# Antibody mutations against a Methylophaga peptidase

The binder covers a surface of the Methylophaga peptidase made mostly of strands, with some helix and loop, and rich in glutamate and aspartate.

Target sequence: MLFILPCHNLQADEDADRARMLKQRGDILPLEQVIQSAMAVKSGQILETELDEEDGRYIYELEILDDRGQVWELELDASTAELIELESED

Starting antibody Fv: VH: EVQLVQSGAEVKKPGSSVKVSCKASGYDFNVKAISWVRQAPGQGLEWMGVIRIKKGKTNYAQKFQGRVTITADESTSTAYMELSSLRSEDTAVYYCARSLYNRAYKIGYWGQGTLVTVSS VL: NFMLTQPHSVSESPGKTVTISCTRSSGSIGSSFVQWYQQRPGSAPTTVIYENKKRPSGVPDRFSGSIDSSSNSASLTISGLKTEDEADYYCQSSDSKRRVIVFGGGTKLTVL

Backbone model:
């Protein structure tokens, strides 16, 4: 009896389950494809991915550590892999 | 339904500080950014800064650097903006605003505004 | 930073079409997305256009946005004007390199 995963404070687990369901329904692209699009913009190590939803639109936010040690935040449309936003972090 | 409910109007003397609250509901508080934007009487919108709550990071407009502090309390789903060393030109309506996404660059929702009047 | 310049005011009759411009002073208008906010008298702003031309749910399709690279500007177009469209309108863009938000000066729309 292990239904701990629906706990309100487990955001990462909820994001993964939701992403799996949305991908199965065809509402979003596979995460791997979105990552490839993000890496074409900024290559490096993926530090974090997060799925967001607003007004029926699905957005992946990614953090990428480049080879200079700079962290970049990218937002991509999860259904098209289109780059929405790019920002460097200090 | 996303709601941002701000604290009530304040009257302050020059040289004092004000702290405005913004209670959020209808979404997971820590996954969106909160910006503060002010509007002086008859004037346009002026961005003051942002907090990215999950990351615990703030970024302030240069004009307000050193006078503004933006914080958040996850346990109450409340963001705060404190402005110090008030002067008469700080008289304005202060808005909290939630990002459309996790970043602050696209504002989706606005609080009702808080009038802060600075007078002798 | 760059500036976003809007006309101070525009006016037009009900049923007509108005266009509000937003001109970027340096760098390309196309380098960042443009949002538009409507602020009715005595009220907080609301988002009517995001990402240049997209409408949030509940915003009527008579509101549209566009980008013109030759004039380095964005535009908000409101067709079929109604009296409730009388408001101040602000464009907004960002500079992700500097991590700042830039608002236009605002345009007062009067519907006569």

Numbering runs sequentially along each chain, not by an antibody scheme. Binder residues are marked heavy or light; unmarked residues are the target's. Every structure and change in binding here is computed, and none is confirmed by measurement. Each step mutates the template, the best design so far, which is replaced only when a variant outranks it.

## Heavy CDR-H3 and the surrounding loops

Step 1. The starting design has no reliable placement on the target, so the contacts of heavy Y101 in CDR-H3 are unknown. Is heavy Y101->H predicted to make the binder stickier?

Result: No, less sticky in the prediction. Histidine offers a smaller, more polar ring, but the variant cannot be placed either, so no contact explains the loss.

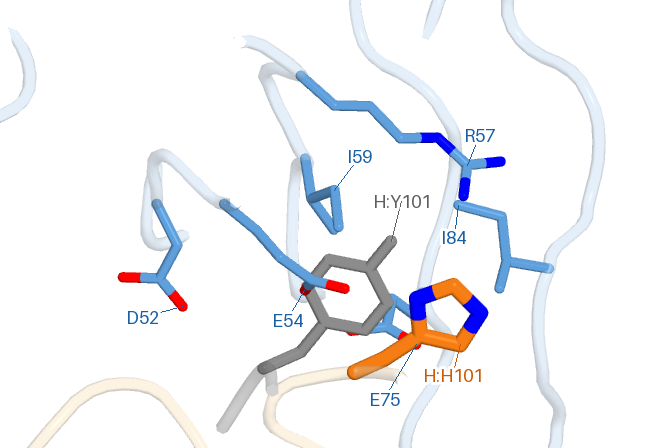
Heavy Y101->H, with the old side chain gray, the new one orange, and target residues including E54, I59 and E75 blue. Throughout, dashed lines are the polar contacts of just the one model drawn; some don't hold up in repeat predictions, and the text doesn't count them.

Step 2. Light Y50 is in the framework and light K54 in CDR-L2, both without known partners. True or false: light Y50->K + light K54->M is predicted to bind less tightly than the template.

Result: False; predicted binding is roughly equal. Net charge is unchanged, the placement remains uncertain, and neither mutation is kept.

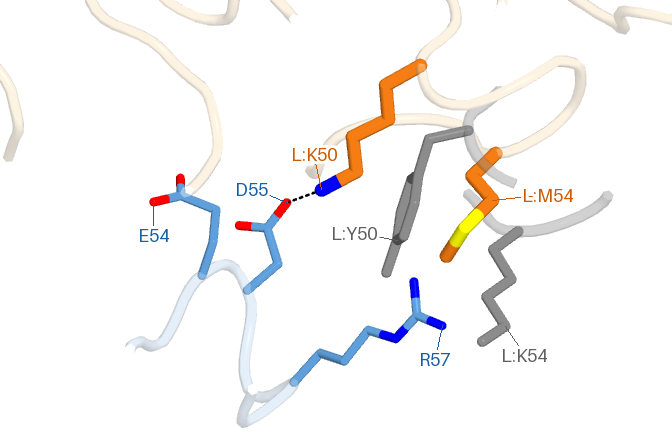
Light Y50->K + light K54->M with E54, D55 and R57.

Step 3. Heavy L100 lies in CDR-H3, its contacts unresolved. Before heavy L100->H goes on an order sheet, is it expected to hurt binding?

Result: Yes, predicted binding suffers. A polar ring replaces a hydrophobic side chain, though no dependable structure shows whether that is the cause.

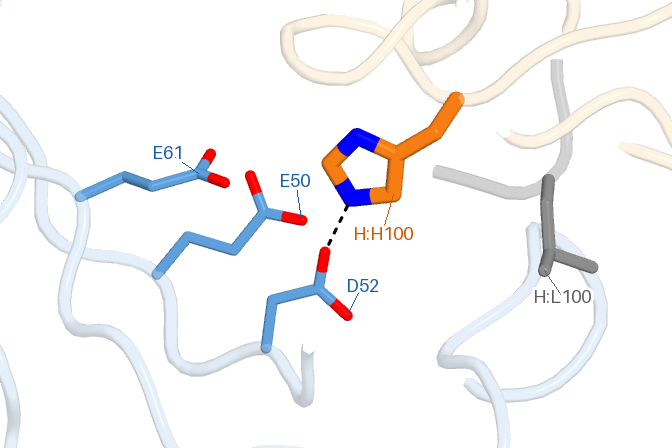
Heavy L100->H with E50, D52 and E61, the old binder overlaid on the new pose.

Step 4. At that same leucine, is the predicted effect of heavy L100->R on affinity enhancing, neutral or detrimental?

Result: Detrimental, as modelled, again without trustworthy contacts. Both polar replacements lose, suggesting that this position prefers hydrophobic character even against an acidic target.

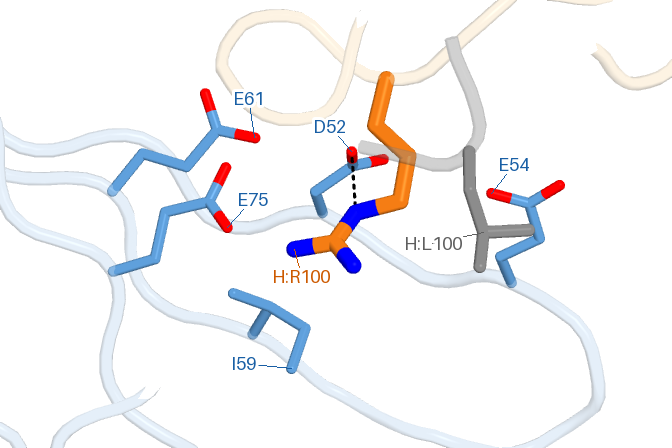
Heavy L100->R with D52, E54, I59, E61 and E75.

Step 5. Heavy K32 in CDR-H1 and light F33 in CDR-L1 have no assignable partners. What happens to predicted affinity with heavy K32->H + light F33->V?

Result: Predicted affinity falls. A charge and an aromatic ring disappear together, and the unresolved complex cannot show which matters.

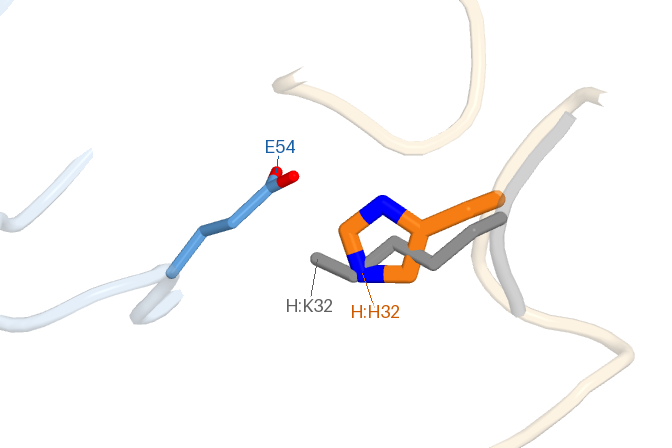
Heavy K32->H with E54, the old binder overlaid on the new pose.

## Light CDR-L3

Step 6. The template is still the starting design, so the partners of light R99 are unknown. Does light R99->K make the modelled binder stickier?

Result: Yes, it is predicted to be stickier and becomes the template. The binder now has a well-defined placement, with light K99 lying against E87, forming a salt bridge to it and hydrogen bonding to the S88 backbone. Since charge is conserved, lysine's slimmer tip may simply fit this strand end better.

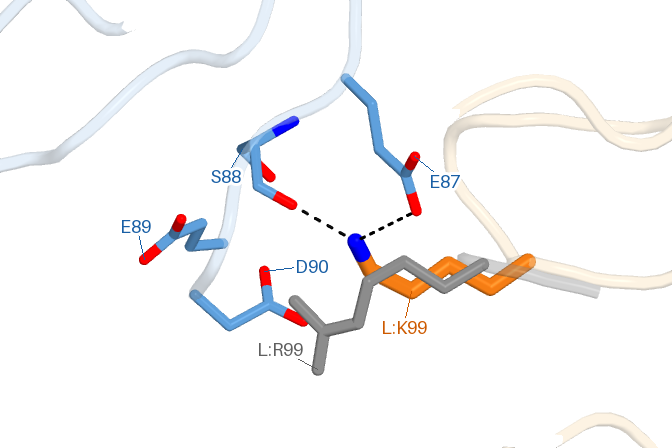
Light R99->K with E87, S88, E89 and D90.

Step 7. Neighboring light R98 makes no lasting contact with the target. True or false: light R98->K is predicted to bind less tightly than the template.

Result: False; computed binding is about equal, and the mutation is not kept. The lysine also finds no partner, which may explain the indifference. Hydrogen bonds from heavy K57 to the E89 backbone and light K99 to the S88 backbone drop out without evident cost.

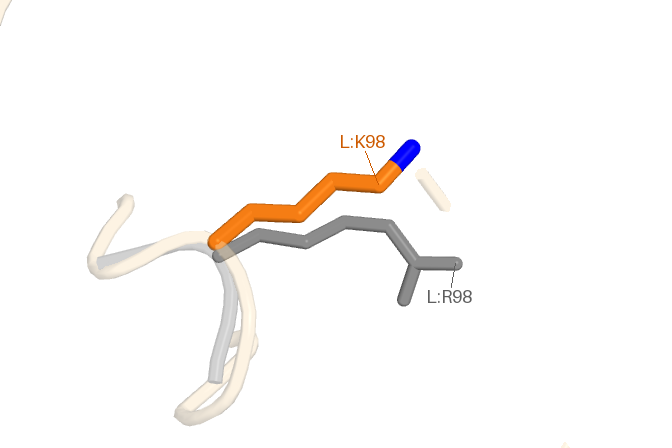
Light R98->K, the old binder overlaid on the new pose, with no target residue near enough to draw.

## Heavy CDR-H3 and CDR-H1

Step 8. Heavy R98 in CDR-H3 forms a salt bridge with E54. Should someone ordering heavy R98->E expect it to hurt binding?

Result: Yes, predicted binding suffers badly, and the binder loses its defined placement. Reversing the charge probably turns attraction to E54 into repulsion.

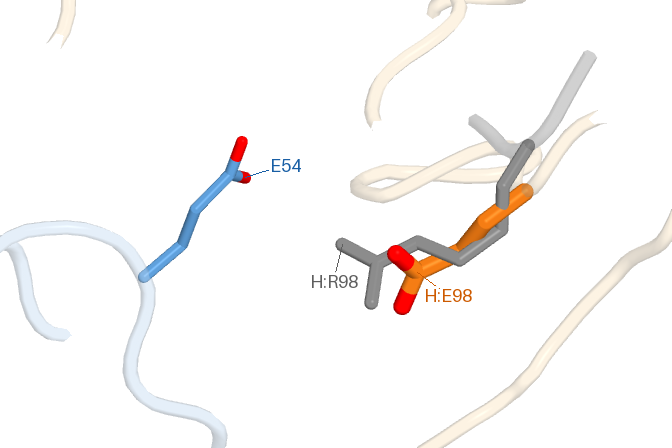
Heavy R98->E with E54.

Step 9. Heavy K106 in CDR-H3 only grazes I84 and E85. How would you classify the predicted effect of heavy K106->S: enhancing, neutral or detrimental?

Result: Strongly detrimental in the prediction, leaving no reliable complex. Such faint contacts do not explain so large a loss, although lysine may attract the surrounding carboxylates from a distance.

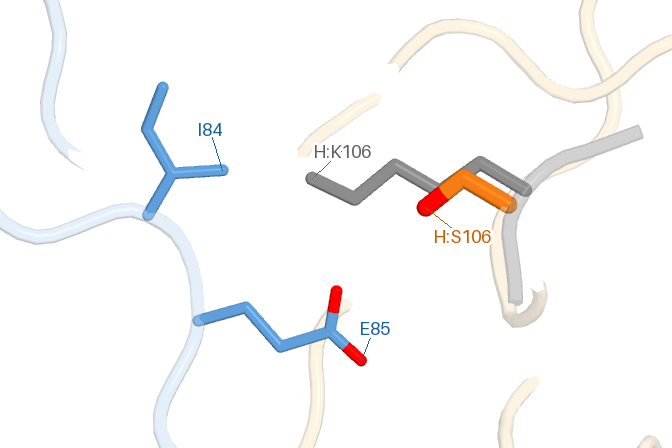
Heavy K106->S with I84 and E85.

Step 10. Heavy K32 in CDR-H1 now forms salt bridges with D52 and E54. What happens to predicted affinity when heavy K32->H is introduced alone?

Result: Predicted affinity falls sharply, and the placement becomes uncertain. Histidine, shorter and mostly uncharged, probably cannot hold this pair of acids.

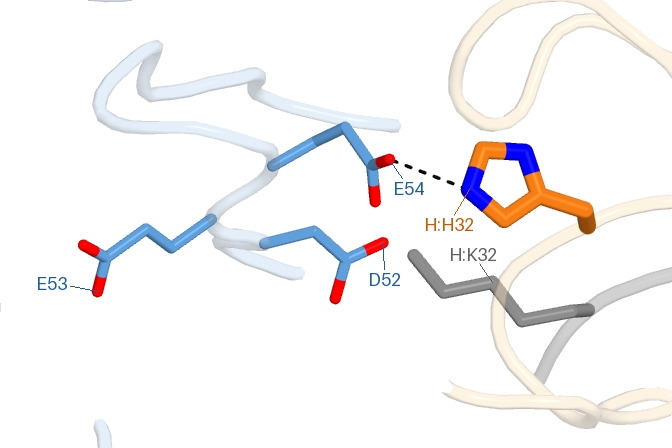
Heavy K32->H with D52, E53 and E54.

Step 11. Next door, heavy V31 has no consistent target partner. Is heavy V31->K predicted to make the binder stickier?

Result: Yes, stickier as modelled, and it joins the template. Heavy K31 forms a salt bridge with D15 on a target helix, while heavy R103 settles against E87. The long, charged side chain seems to reach an acid that valine cannot use.

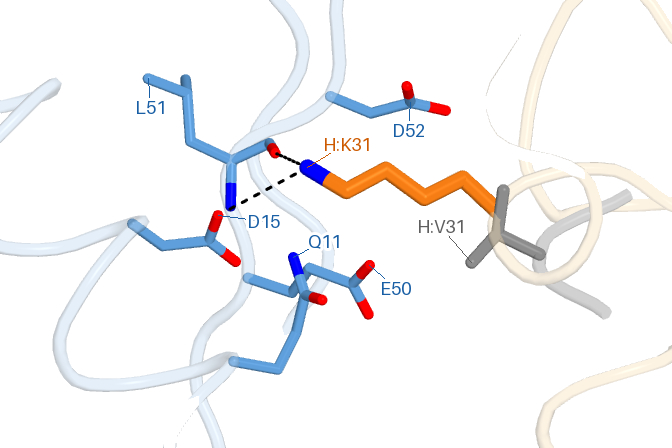
Heavy V31->K with Q11, D15, E50, L51 and D52.

## Heavy CDR-H3 and its neighbors across the strands

Step 12. In this template, heavy K106 forms a salt bridge with E75, and the backbone of light S57 in CDR-L2 hydrogen bonds to D55. True or false: heavy K106->V + light S57->K is predicted to bind less tightly.

Result: True, predicted binding weakens. Heavy V106 has no lasting contact, light K57 rests against D55 without the hydrogen bond, and heavy L100 gains contact with E54. A cost from losing heavy K106 would agree with step 9, but either mutation could contribute.

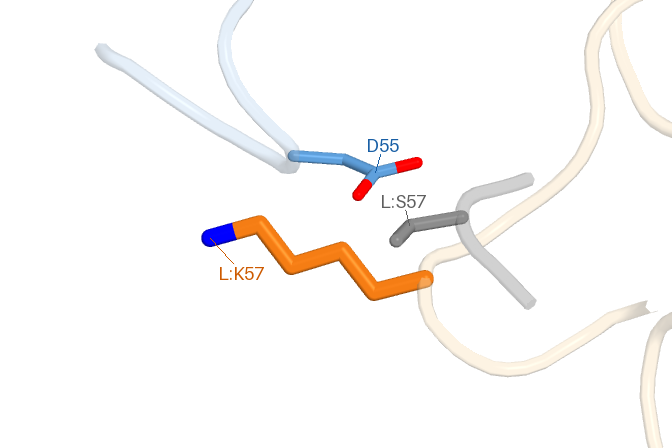
Light S57->K with D55.

Step 13. In CDR-H3, heavy R103 lies against E73, E75 and E87, with salt bridges to E73 and E87. Heavy Y105 touches E85 and E87, hydrogen bonding to the latter. Before ordering heavy R103->S + heavy Y105->H, should you expect binding to suffer?

Result: No, the pair helps predicted binding, and both enter the template. Heavy S103 hydrogen bonds to E75 through backbone and side chain, while heavy H105 keeps the E85 contact and E87 hydrogen bond. Light K99 loses its salt bridge to E87. Smaller side chains may seat the loop better, though neither mutation can be credited alone.

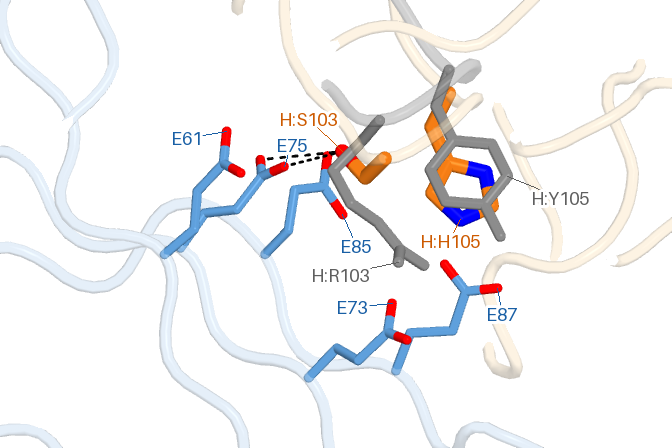
Heavy R103->S + heavy Y105->H with E73, E75, E85 and E87.

Step 14. Heavy Y109 in CDR-H3 hydrogen bonds to E54, and light Y50 in the framework just brushes R57. Is heavy Y109->I + light Y50->F predicted to be enhancing, neutral or detrimental?

Result: Detrimental to computed affinity. Light F50 still brushes R57, but heavy I109 has no stable partner, and heavy S103 loses a hydrogen bond to E75. Isoleucine's inability to bond with E54 is a plausible cause, though it is not tested separately.

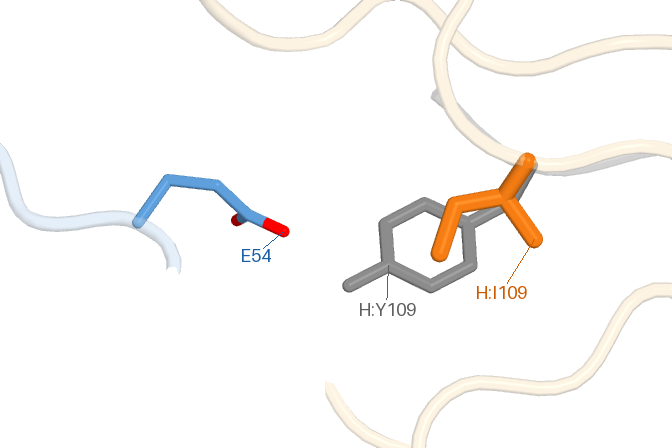
Heavy Y109->I with E54.

Step 15. Heavy K32 pairs with D52 and E54, and heavy S103 hydrogen bonds to E75. What happens to predicted affinity with heavy K32->N + heavy S103->T?

Result: Predicted affinity falls steeply, and the binder can no longer be placed reliably. Step 10 makes the missing lysine charge a likely cause, but threonine's extra methyl group could also interfere.

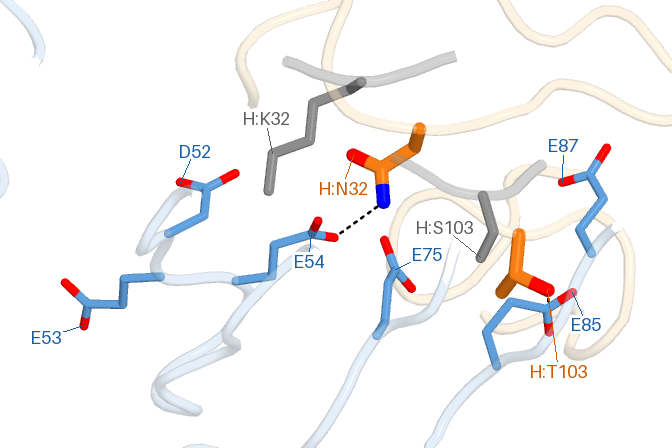
Heavy K32->N + heavy S103->T with D52, E54, E75 and E85.

Step 16. Heavy Y109 still hydrogen bonds to E54 in the template. Does heavy Y109->H make the modelled binder stickier?

Result: No, it is predicted to be about equally sticky, so the template stays. Histidine preserves the E54 hydrogen bond, which may be what this position needs. Elsewhere, heavy K31 gains contact with E50 and D52 and a hydrogen bond to the L51 backbone, while light K99 loses one to the D90 backbone.

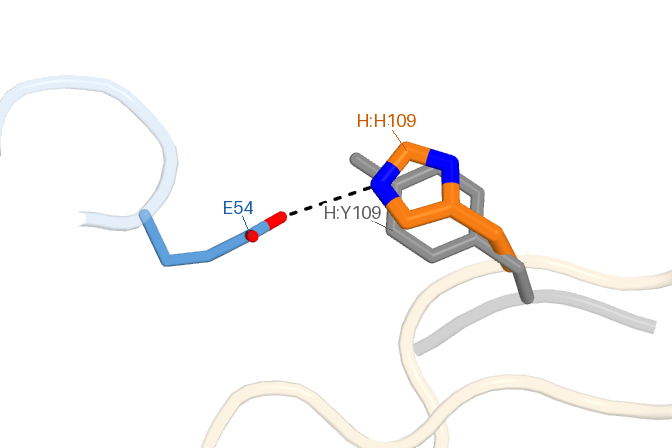
Heavy Y109->H with E54.

## Heavy CDR-H2

Step 17. Heavy K54 forms salt bridges with E48 and E50. True or false: heavy K54->Y is predicted to bind less tightly than the template.

Result: True, far less tightly in the prediction. Tyrosine only skims H8 and E48, and a new hydrogen bond from light S96 to the L86 backbone does not compensate. A neutral ring apparently cannot replace a positive charge between these glutamates.

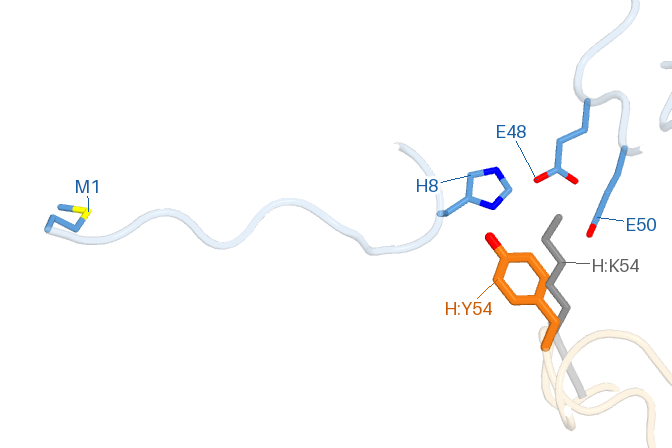
Heavy K54->Y with M1, H8, E48 and E50.

Step 18. Heavy R52 forms a salt bridge with E73, and heavy Y109 in CDR-H3 hydrogen bonds to E54. Before heavy R52->K + heavy Y109->H goes on an order sheet, is it expected to hurt binding?

Result: No, predicted binding improves, and both are kept. Heavy K52 bridges to E87 as well as E73, and heavy H109 retains the E54 bond. Heavy K31 gains the same contacts as in step 16 but loses a salt bridge with E50. Because heavy Y109->H alone is neutral, the gain probably depends on heavy K52, possibly in concert with the histidine.

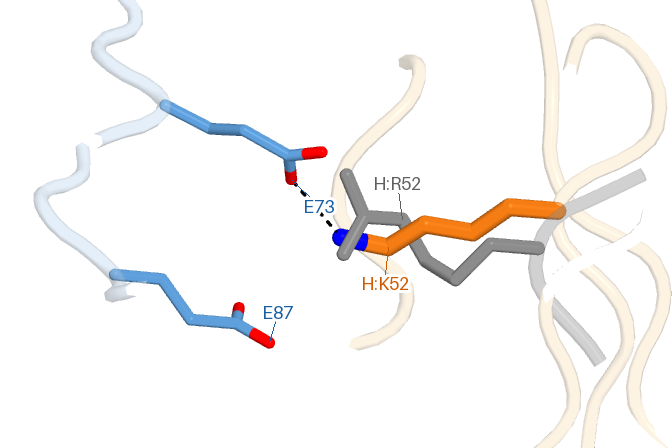
Heavy R52->K with E73 and E87.

## The whole interface

The best design overall comes from step 18: VH: EVQLVQSGAEVKKPGSSVKVSCKASGYDFNKKAISWVRQAPGQGLEWMGVIKIKKGKTNYAQKFQGRVTITADESTSTAYMELSSLRSEDTAVYYCARSLYNSAHKIGHWGQGTLVTVSS VL: NFMLTQPHSVSESPGKTVTISCTRSSGSIGSSFVQWYQQRPGSAPTTVIYENKKRPSGVPDRFSGSIDSSSNSASLTISGLKTEDEADYYCQSSDSKRKVIVFGGGTKLTVL

It carries light R99->K + heavy V31->K + heavy R103->S + heavy Y105->H + heavy R52->K + heavy Y109->H. Its predicted binding is far better than the start's, and its interface is modelled with confidence.

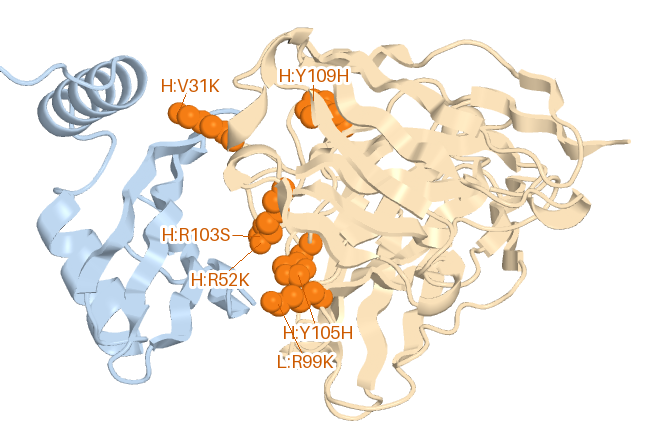
The final complex, with the target pale blue, the binder pale orange and side chains that differ from the start as orange spheres.

The predictions favor positive side chains placed against particular acids. The clearest cases are heavy K32 at D52 and E54, heavy R98 at E54, heavy K54 at E48 and E50, and heavy K106, which finally pairs with E85. Lysine is also favored at heavy 31, reaching D15, and over arginine at light 99 and probably heavy 52, both beside E87.

Within CDR-H3, the predictions favor retaining heavy L100 and heavy Y101, which both lie against E54, the tyrosine also covering I59. Serine at heavy 103 and histidine at heavy 105 are favored as a pair, hydrogen bonding to E75 and E87 respectively. Heavy 109 appears to need a hydrogen bond donor for E54, whether tyrosine or histidine.

They disfavor neutralizing or reversing the anchoring charges, and also adding positive charge indiscriminately: arginine at heavy 100 lowers predicted affinity even on this acidic surface.